How does a binder grip a surface that mixes greasy and charged side chains? On this target, a plasmid stabilization protein from unclassified Elusimicrobiota, the site spans a strand and neighboring helices, with leucines and a phenylalanine among acidic and basic residues. A partner must cover the hydrophobic parts without stranding the polar ones.

The target sequence is: MIRVVFLRRFDRSMARLPAGERAQALQALERLLSHFNGGPRPIGLGLRKLRGAFWEIRLSLANRIVFLLERDVATFVLVGDHDEIRRLLRR

The starting binder, a nanobody, is: EVQLVESGGGLVQAGGSLRLFCAASGFTLSGQPIAWLRQAPGKRREWVALILSSNILAYADSVKDRFTISRDNAKNTVSLQMNSLKPEDTAIYFCARIDPKEGELWGQGTQVTVSS

Folding the sequences together gives this model.
């Protein structure tokens, strides 16, 4: 069973989203996490590996959800646009 | 007509435990994503714990391994067991249902105060 943790930065970035998009984010997390618990690969989420242990899924046209996946722990880092993710990955 | 009501708050010594309850009326919590959030004086409201429709659990890093969220469908409640409490956990705790169609439904909150 995957363990799920979210960072303060994830919380802050989620709070900036419109309420409807926050709800869509929870639905996206549901589909993603079900996959990590043995369910089918989610179609349409755009799940892809980034640099290191970072991964992303698509939330909307503008925003993606970025997480770390290490062993049995998924750590959600931020919701952001392409530029925010680029800045995160440069570090 | 639909509402969430939090209960179980109070004053507790650091290191102690407390159990919060979120009760729904006018709708069924089963199959609904439910979150606990908290707001300390002068701070932003922050997410604490989340139980998804499929009962997958998620926690803020600051409370992982100390707090446990659970759902009781028979009582139509979601609870938050809080162990190893710290003064930093002092806040008003809210439960919320987050629904893509109906939006966010919030309770009025319950105060938790952790004395050192």
């Amino acid at each position: 069973m995957i363990r799920v943790v979210f960072l303060r930065r994830f919380d802050r970035s989620m709070a900036r989203l419109p309420a409807g998009e926050r709800a869509q984010a929870l639905q996206a997390l549901e589909r993603l996490l079900s996959h990590f618990n043995g369910g089918p690969r989610p179609i349409g989420l755009g799940l892809r590996k980034l640099r290191g242990a970072f991964w992303e899924i698509r939330l909307s046209l503008a925003n993606r959800i970025v997480f770390l996946l290490e062993r049995d722990v998924a750590t959600f880092v931020l919701v952001g646009d392409h530029d925010e993710i680029r800045r995160l990955l440069r570090r | 007509e639909v509402q969430l009501v939090e209960s179980g708050g109070g004053l507790v010594q650091a290191g102690g435990s407390l159990r919060l309850f979120c009760a729904a009326s006018g709708f069924t919590l089963s199959g609904q994503p439910i979150a606990w959030l908290r707001q300390a004086p002068g701070k932003r409201r922050e997410w604490v714990a989340l139980i998804l429709s499929s009962n997958i659990l998620a926690y803020a890093d600051s409370v992982k391994d100390r707090f446990t969220i659970s759902r009781d469908n028979a009582k139509n409640t979601v609870s938050l067991q809080m162990n190893s409490l710290k003064p930093e956990d002092t806040a008003i705790y809210f439960c919320a249902r987050i629904d893509p169609k109906e939006g966010e439904l919030w309770g009025q909150g319950t105060q938790v105060t952790v004395s050192s």

Numbering runs sequentially along each chain, not by an antibody scheme. All structures here are computed, and every binding outcome is a prediction drawn from them, not a measurement. Each mutant is built on and compared with the baseline, the best design so far.

Problem: The binder's Pro100, in CDR3, rests against target Ala23 and Gln27. What does Pro100→Val do?

Solution: The mutant is predicted to bind more tightly and becomes the baseline. Valine keeps proline's contacts and also reaches target Gln24, so its compact, branched side chain probably covers this stretch of helix better.

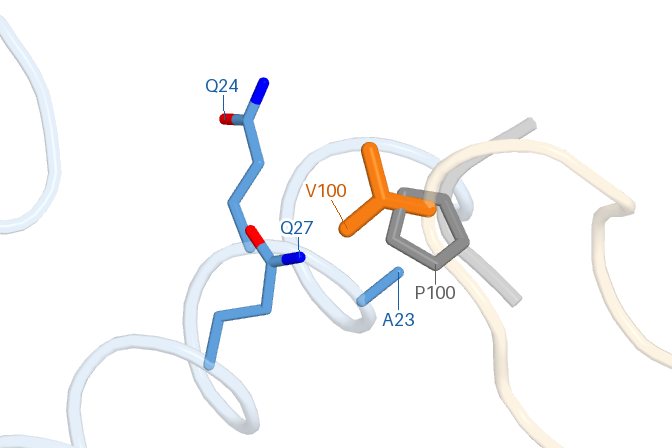
Pro100→Val beside target Ala23, Gln24 and Gln27, with the old side chain gray, the new one orange and the target's residues blue. In every panel, a dashed line is a polar contact in that particular model; the text follows the consensus of the predictions, so the two can differ.

Problem: The binder's Leu52, in CDR2, packs against target Glu30. What follows from Leu52→Val?

Solution: Predicted binding is much weaker. Valine still touches Glu30, and binder Ile56 gains contact with target Asn37, so the contacts alone don't explain the loss. The shorter side chain may fill the space less well.

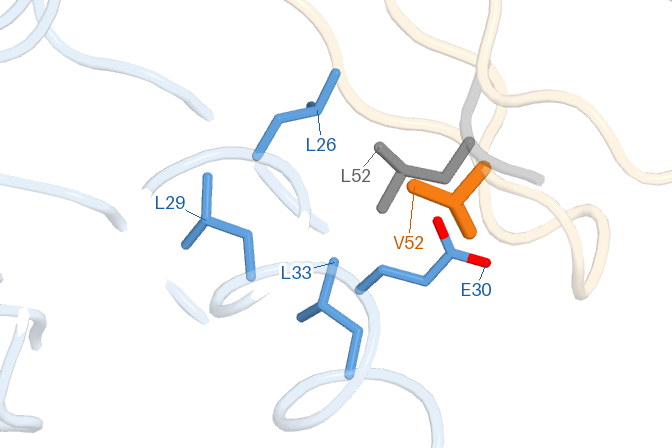
Leu52→Val with target Leu26, Leu29, Glu30 and Leu33.

Problem: The binder's Ser53 and Ser54, in CDR2, hydrogen-bond to target Glu30, while its Glu104, in CDR3, forms a salt bridge with target Arg22. How do Ser53→Asp, Ser54→Lys and Glu104→Lys fare together?

Solution: They are predicted to impair binding severely, and no reliable pose emerges. In the baseline geometry, Asp53 and Lys104 would each face a like charge, and Ser54's hydroxyl would be gone. Any of these could contribute.

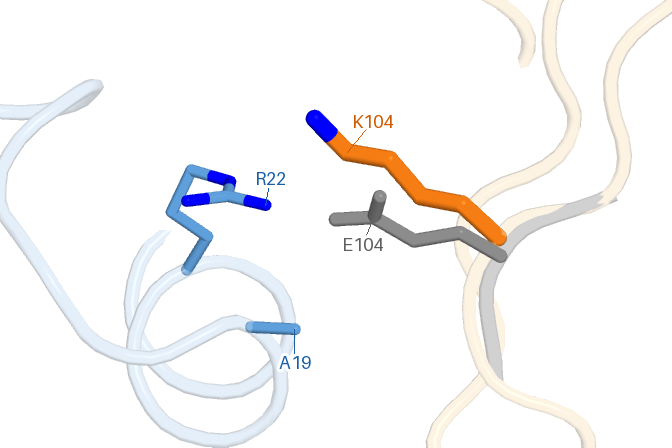
Glu104→Lys near target Ala19 and Arg22, with the mutant overlaid on the baseline's pose.

Problem: The binder's Ile98, in CDR3, sits against target Ala23 and Leu26. What happens with Ile98→Trp?

Solution: This mutant underperforms in silico. Tryptophan keeps the Leu26 contact but loses Ala23, suggesting that its broad double ring fits awkwardly against the helix.

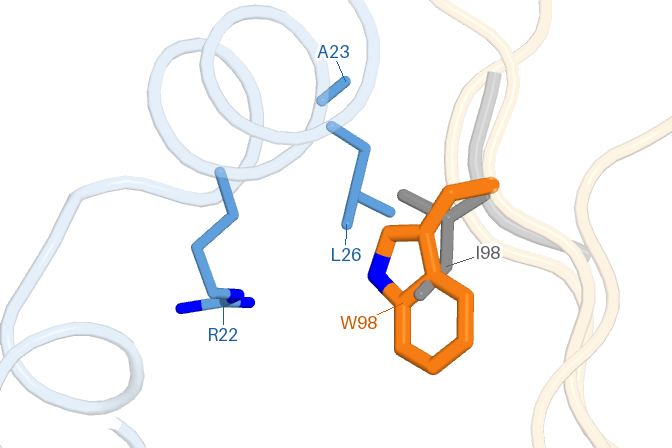
Ile98→Trp with target Arg22, Ala23 and Leu26.

Problem: The binder's Leu52 and Ser53 meet target Glu30, and the backbone of its Tyr59, also in CDR2, hydrogen-bonds to that of target Val4 and Phe6. What comes of Leu52→Tyr, Ser53→Arg and Tyr59→Phe?

Solution: The trio is predicted to destabilize the complex greatly, leaving the binder's placement uncertain. Arginine could in principle pair with Glu30, but bulky residues side by side may crowd the helix. The individual effects can't be separated.

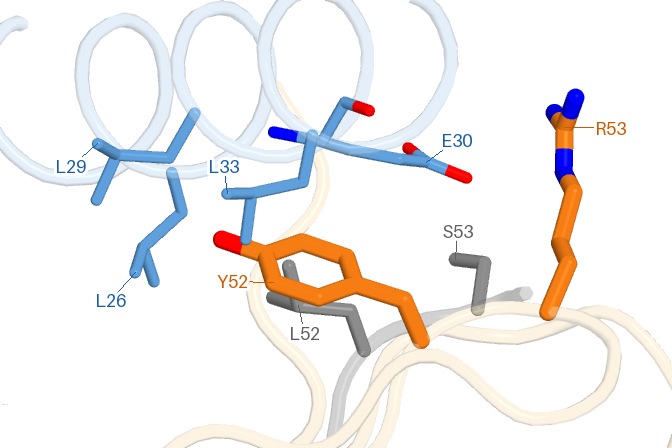
Leu52→Tyr and Ser53→Arg with target Leu26, Leu29, Glu30 and Leu33.

Problem: The binder's Ser53 bonds to target Glu30, its Tyr59 to the target strand, and its Glu104 to target Arg22. What about Ser53→Ala, Tyr59→Lys and Glu104→Asp?

Solution: The mutant is predicted to bind far more weakly, with no trustworthy geometry. Aspartate keeps the charge but shortens the reach toward Arg22, and losing tyrosine's ring might unsettle the strand pairing. Neither explanation is tested alone.

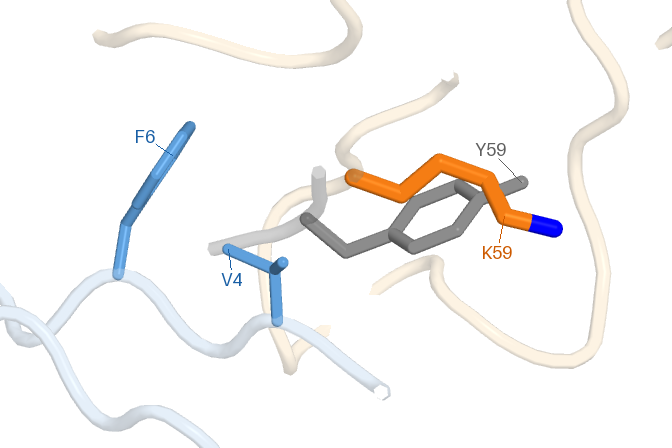
Tyr59→Lys beside target Val4 and Phe6.

Problem: In the binder, CDR2's Leu50 lies against target Leu26, Leu52 against target Glu30, and CDR3's Asp99 only grazes target Ala23. What is the effect of Leu50→Val, Leu52→Lys and Asp99→Met?

Solution: Computed binding falls sharply, and the model cannot settle on a pose. Although lysine complements Glu30's charge, the surrounding target leucines probably favor a hydrocarbon neighbor. Shortening Leu50 may thin the packing further.

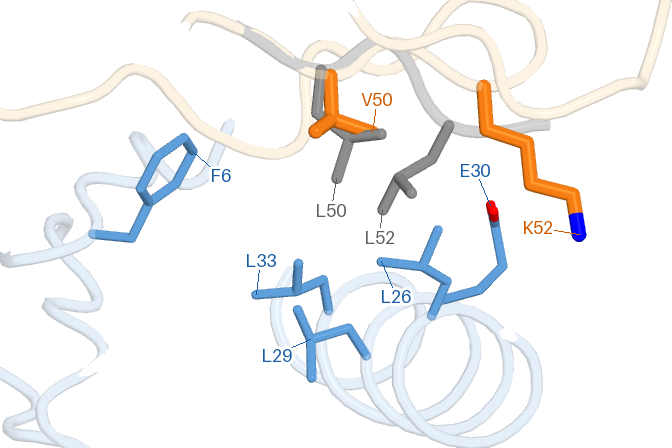
Leu52→Lys and Leu50→Val, overlaid on the baseline's pose, with target Phe6, Leu26, Leu29, Glu30 and Leu33.

Problem: With the binder's Leu52 on target Glu30, Tyr59 along the target strand and Asp99 brushing target Ala23, where do Leu52→Tyr, Tyr59→Val and Asp99→Glu lead?

Solution: The mutant badly underperforms in silico and lacks a dependable pose. Tyr52 is shared with an earlier losing mutant, which makes it a suspect, though it has company both times.

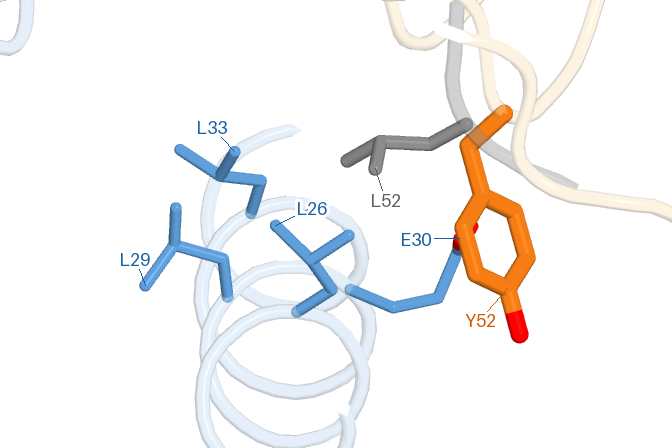
Leu52→Tyr, overlaid on the baseline's pose, with target Leu26, Leu29, Glu30 and Leu33.

Problem: The binder's Ile98 contacts target Ala23 and Leu26. How does Ile98→Phe compare?

Solution: Predicted binding is essentially unchanged, and the baseline keeps isoleucine. Phenylalanine holds on to Ala23 and Leu26 and adds target Arg22. A single ring seems to fit better than tryptophan's double one, but an extra contact need not bring a gain.

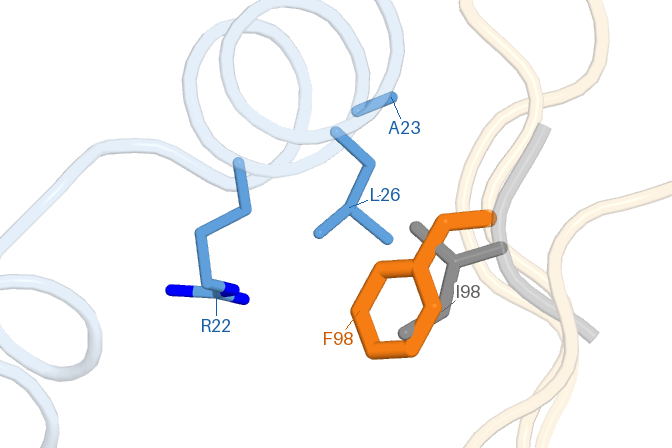
Ile98→Phe with target Arg22, Ala23 and Leu26.

Problem: The binder's Leu52 leans on target Glu30. What does swapping it for its isomer, Leu52→Ile, do?

Solution: It is predicted to impair binding drastically, and the pose becomes unreliable. Size and hydrophobicity hardly change, so shape is the likely issue. Isoleucine, like valine, branches right next to the backbone, whereas leucine branches a carbon farther out.

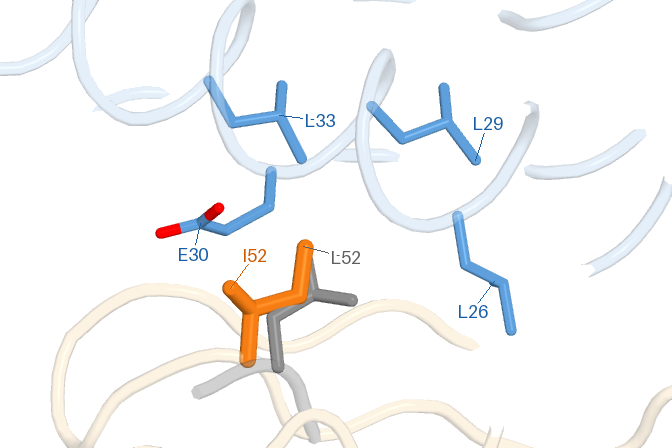
Leu52→Ile with target Leu26, Leu29, Glu30 and Leu33.

Problem: The binder's Ile56, in CDR2, covers target Leu33, while its Tyr59 pairs with the target strand and its Asp99 skims target Ala23. What results from Ile56→Asp, Tyr59→His and Asp99→Ser?

Solution: The complex is predicted to be strongly destabilized, with no well-defined arrangement. Aspartate would put a charge against Leu33 and near target Glu30, a plausible penalty, though the other mutations may share the blame.

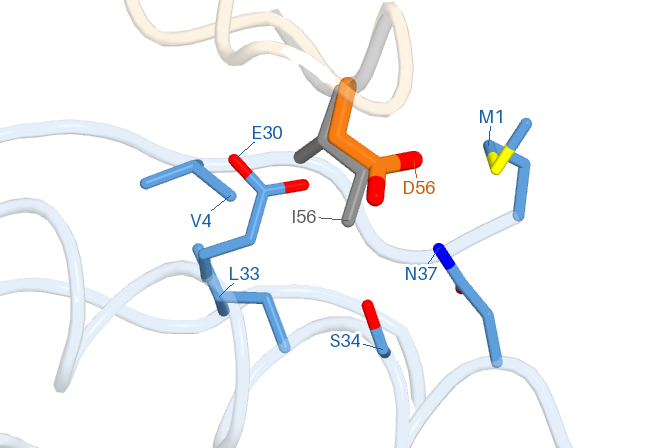
Ile56→Asp, overlaid on the baseline's pose, with target Met1, Val4, Glu30, Leu33, Ser34 and Asn37.

Problem: The binder's Val100 nestles against target Ala23, Gln24 and Gln27. What does Val100→Tyr bring?

Solution: The mutant is predicted to bind much more weakly, and no convincing pose is found. Since proline and valine both fit here, tyrosine is probably too large for so close an approach to the helix.

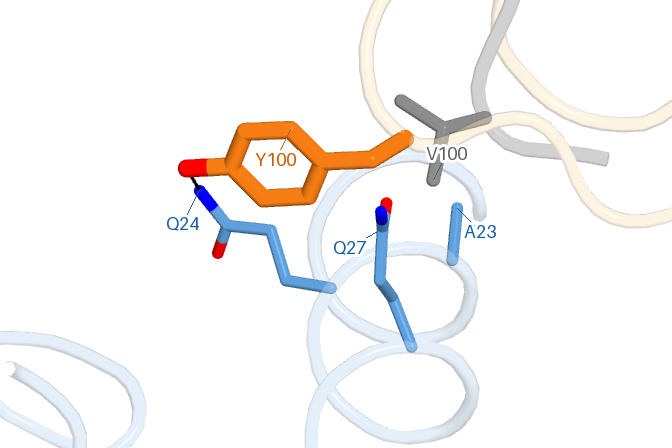
Val100→Tyr with target Ala23, Gln24 and Gln27.

Problem: The binder's Ser53 makes a backbone hydrogen bond to target Glu30, its Leu57 in CDR2 grazes target Val4, and its Asp99 grazes target Ala23. What do Ser53→Ala, Leu57→Pro and Asp99→Ser do together?

Solution: The mutant outperforms the baseline in silico and replaces it, carrying these mutations forward with Val100. Ala53 keeps the backbone bond, so serine's hydroxyl appears dispensable, while Pro57 and Ser99 remain marginal contacts. The contacts don't explain the gain. Proline may stiffen CDR2, or shedding Asp99's charge may help, but no mutation can claim the credit alone. Ala53 and Ser99 also appeared in earlier losing mutants, a reminder that a poor combination can contain acceptable parts.

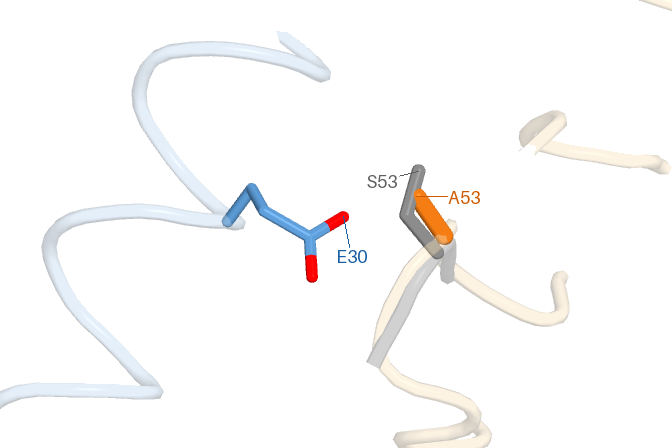
Ser53→Ala beside target Glu30.

Problem: The binder's Ala53 bonds to target Glu30, Ile98 meets target Ala23 and Leu26, and Glu104 touches target Ala19 while pairing with Arg22. How do Ala53→Lys, Ile98→Trp and Glu104→Val perform?

Solution: Together they are predicted to impair binding substantially. Lys53 keeps the backbone bond and packs against Glu30, but Trp98 trades Ala23 for Arg22, Val104 makes no lasting contact, and binder Val100 loses target Gln24. Tryptophan was already unfavorable alone, and losing the salt bridge probably adds to the cost.

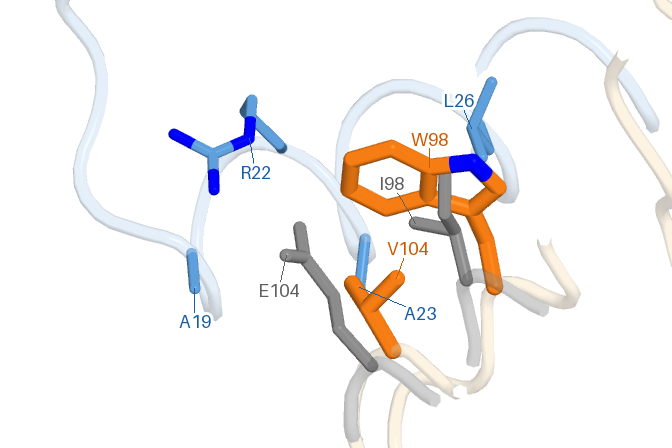
Ile98→Trp and Glu104→Val with target Ala19, Arg22, Ala23 and Leu26.

Problem: Along the binder's CDR2, Leu52 touches target Glu30, Ile56 touches target Leu33, and Ala58 sits against target Val4 and Phe6. What about Leu52→Met, Ile56→Val and Ala58→Trp?

Solution: Predicted binding drops steeply, and the model gives no firm placement. All the replacements are hydrophobic, which points to fit. Tryptophan may overfill alanine's spot by the strand, and methionine lacks leucine's branch.

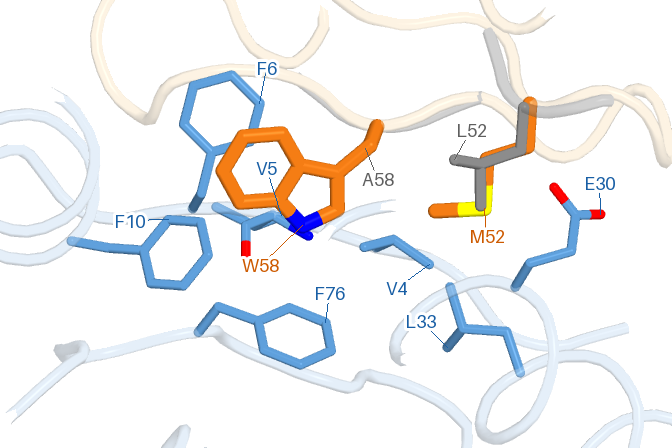
Ala58→Trp and Leu52→Met, overlaid on the baseline's pose, with target Val4, Val5, Phe6, Phe10, Glu30, Leu33 and Phe76.

Problem: The binder's Ala53 bonds to target Glu30, its Ile98 rests on target Ala23 and Leu26, and its Ser99 brushes Ala23. What follows from Ala53→His, Ile98→Met and Ser99→Ile?

Solution: The mutant underperforms by a wide margin in silico, and it docks differently. His53 now lies against target Phe6, Arg8 and Asp11, hydrogen-bonding to Asp11. Met98 only skims target Val4 and Val5, and Ile99 has no steady partner. The new bonds apparently cannot replace the original fit.

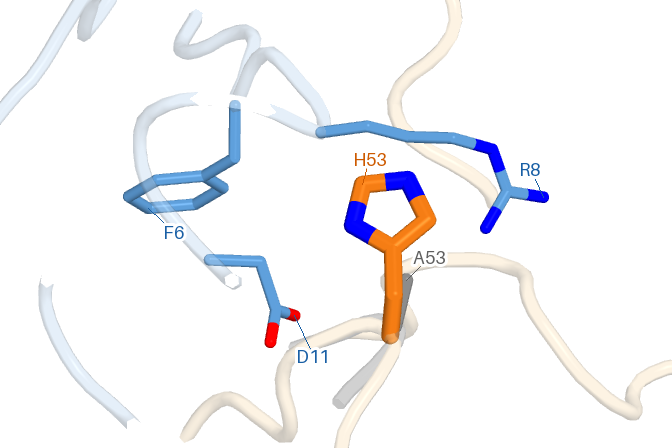
Ala53→His with target Phe6, Arg8 and Asp11, showing the old binder overlaid on the new pose.

Problem: The binder's Leu52, Ile56 and Ile98 pack against target Glu30, Leu33 and the Ala23–Leu26 patch, respectively. What happens with Leu52→Ile, Ile56→Asn and Ile98→Val?

Solution: This set is predicted to destabilize the complex severely, and its geometry is uncertain. Ile52 was very costly alone and could suffice as an explanation, so we learn little about polar Asn56 or smaller Val98.

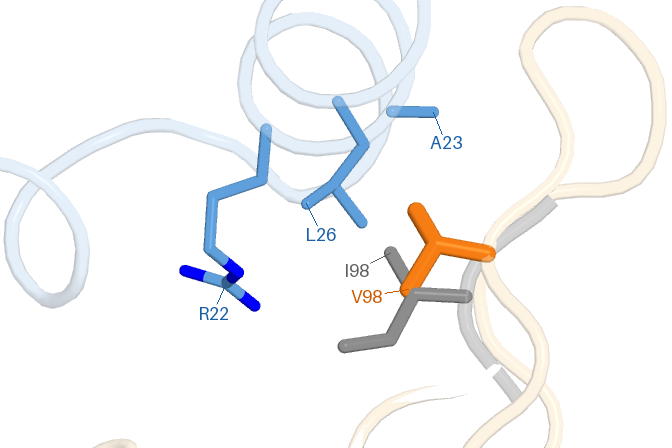
Ile98→Val with target Arg22, Ala23 and Leu26.

Problem: The binder's Pro33, in CDR1, lightly touches target Leu26, Ser99 skims target Ala23, and Val100 meets target Ala23, Gln24 and Gln27. What comes of Pro33→Ser, Ser99→Ile and Val100→Gln?

Solution: The mutant is predicted to bind far more weakly, without a credible pose. Long, polar glutamine may fit poorly where compact valine sat, though the other mutations could also reshape the loops.

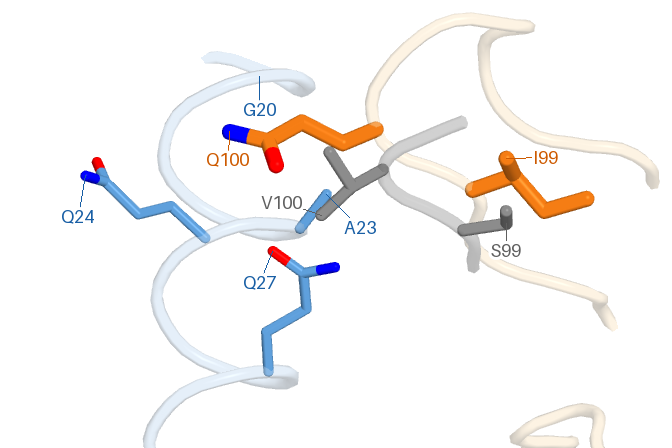
Val100→Gln and Ser99→Ile with target Gly20, Ala23, Gln24 and Gln27.

The best design overall carries Ser53→Ala, Leu57→Pro, Asp99→Ser and Pro100→Val. It is predicted to bind much more tightly than the starting nanobody, and its interface is modeled with confidence.

Its sequence is: EVQLVESGGGLVQAGGSLRLFCAASGFTLSGQPIAWLRQAPGKRREWVALILASNIPAYADSVKDRFTISRDNAKNTVSLQMNSLKPEDTAIYFCARISVKEGELWGQGTQVTVSS

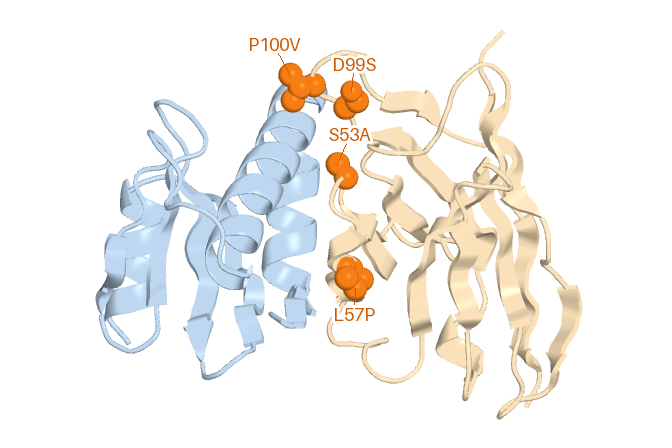
The final complex, with the target pale blue, the binder pale orange and the side chains that differ from the start as orange spheres.

So what does this target want? The predictions favor a binder that pairs with its strand and fits closely against its helices. The backbones of binder Tyr59 and Asp61 bond to the target's Val4–Phe6 stretch, with small Ala58 and Ala60 against Phe6. Framework Trp47 spans target Phe6, Asp11, Met14 and Leu26, while binder Leu50 and Ile56 cover target Leu26 and Leu33. Around the edges, binder Glu104, Arg44 and Asp65 form salt bridges with target Arg22, Asp11 and Arg3. These roles come from the modeled complex, as none of these binder residues is mutated alone.

The firmest preferences come from single mutations in the binder. Position 52 favors leucine, even over its close relatives valine and isoleucine. Position 100 favors compact valine over proline, and strongly over tyrosine. Position 98 accepts isoleucine or phenylalanine, with tryptophan doing worse. Near target Glu30, the best design keeps Ser54's hydrogen bonds and a small residue at 53, with Ala53, Pro57 and Ser99 favored as a set. More tentatively, the predictions argue against bulk beside the strand, charges in the hydrophobic patches and giving up the salt bridge to target Arg22.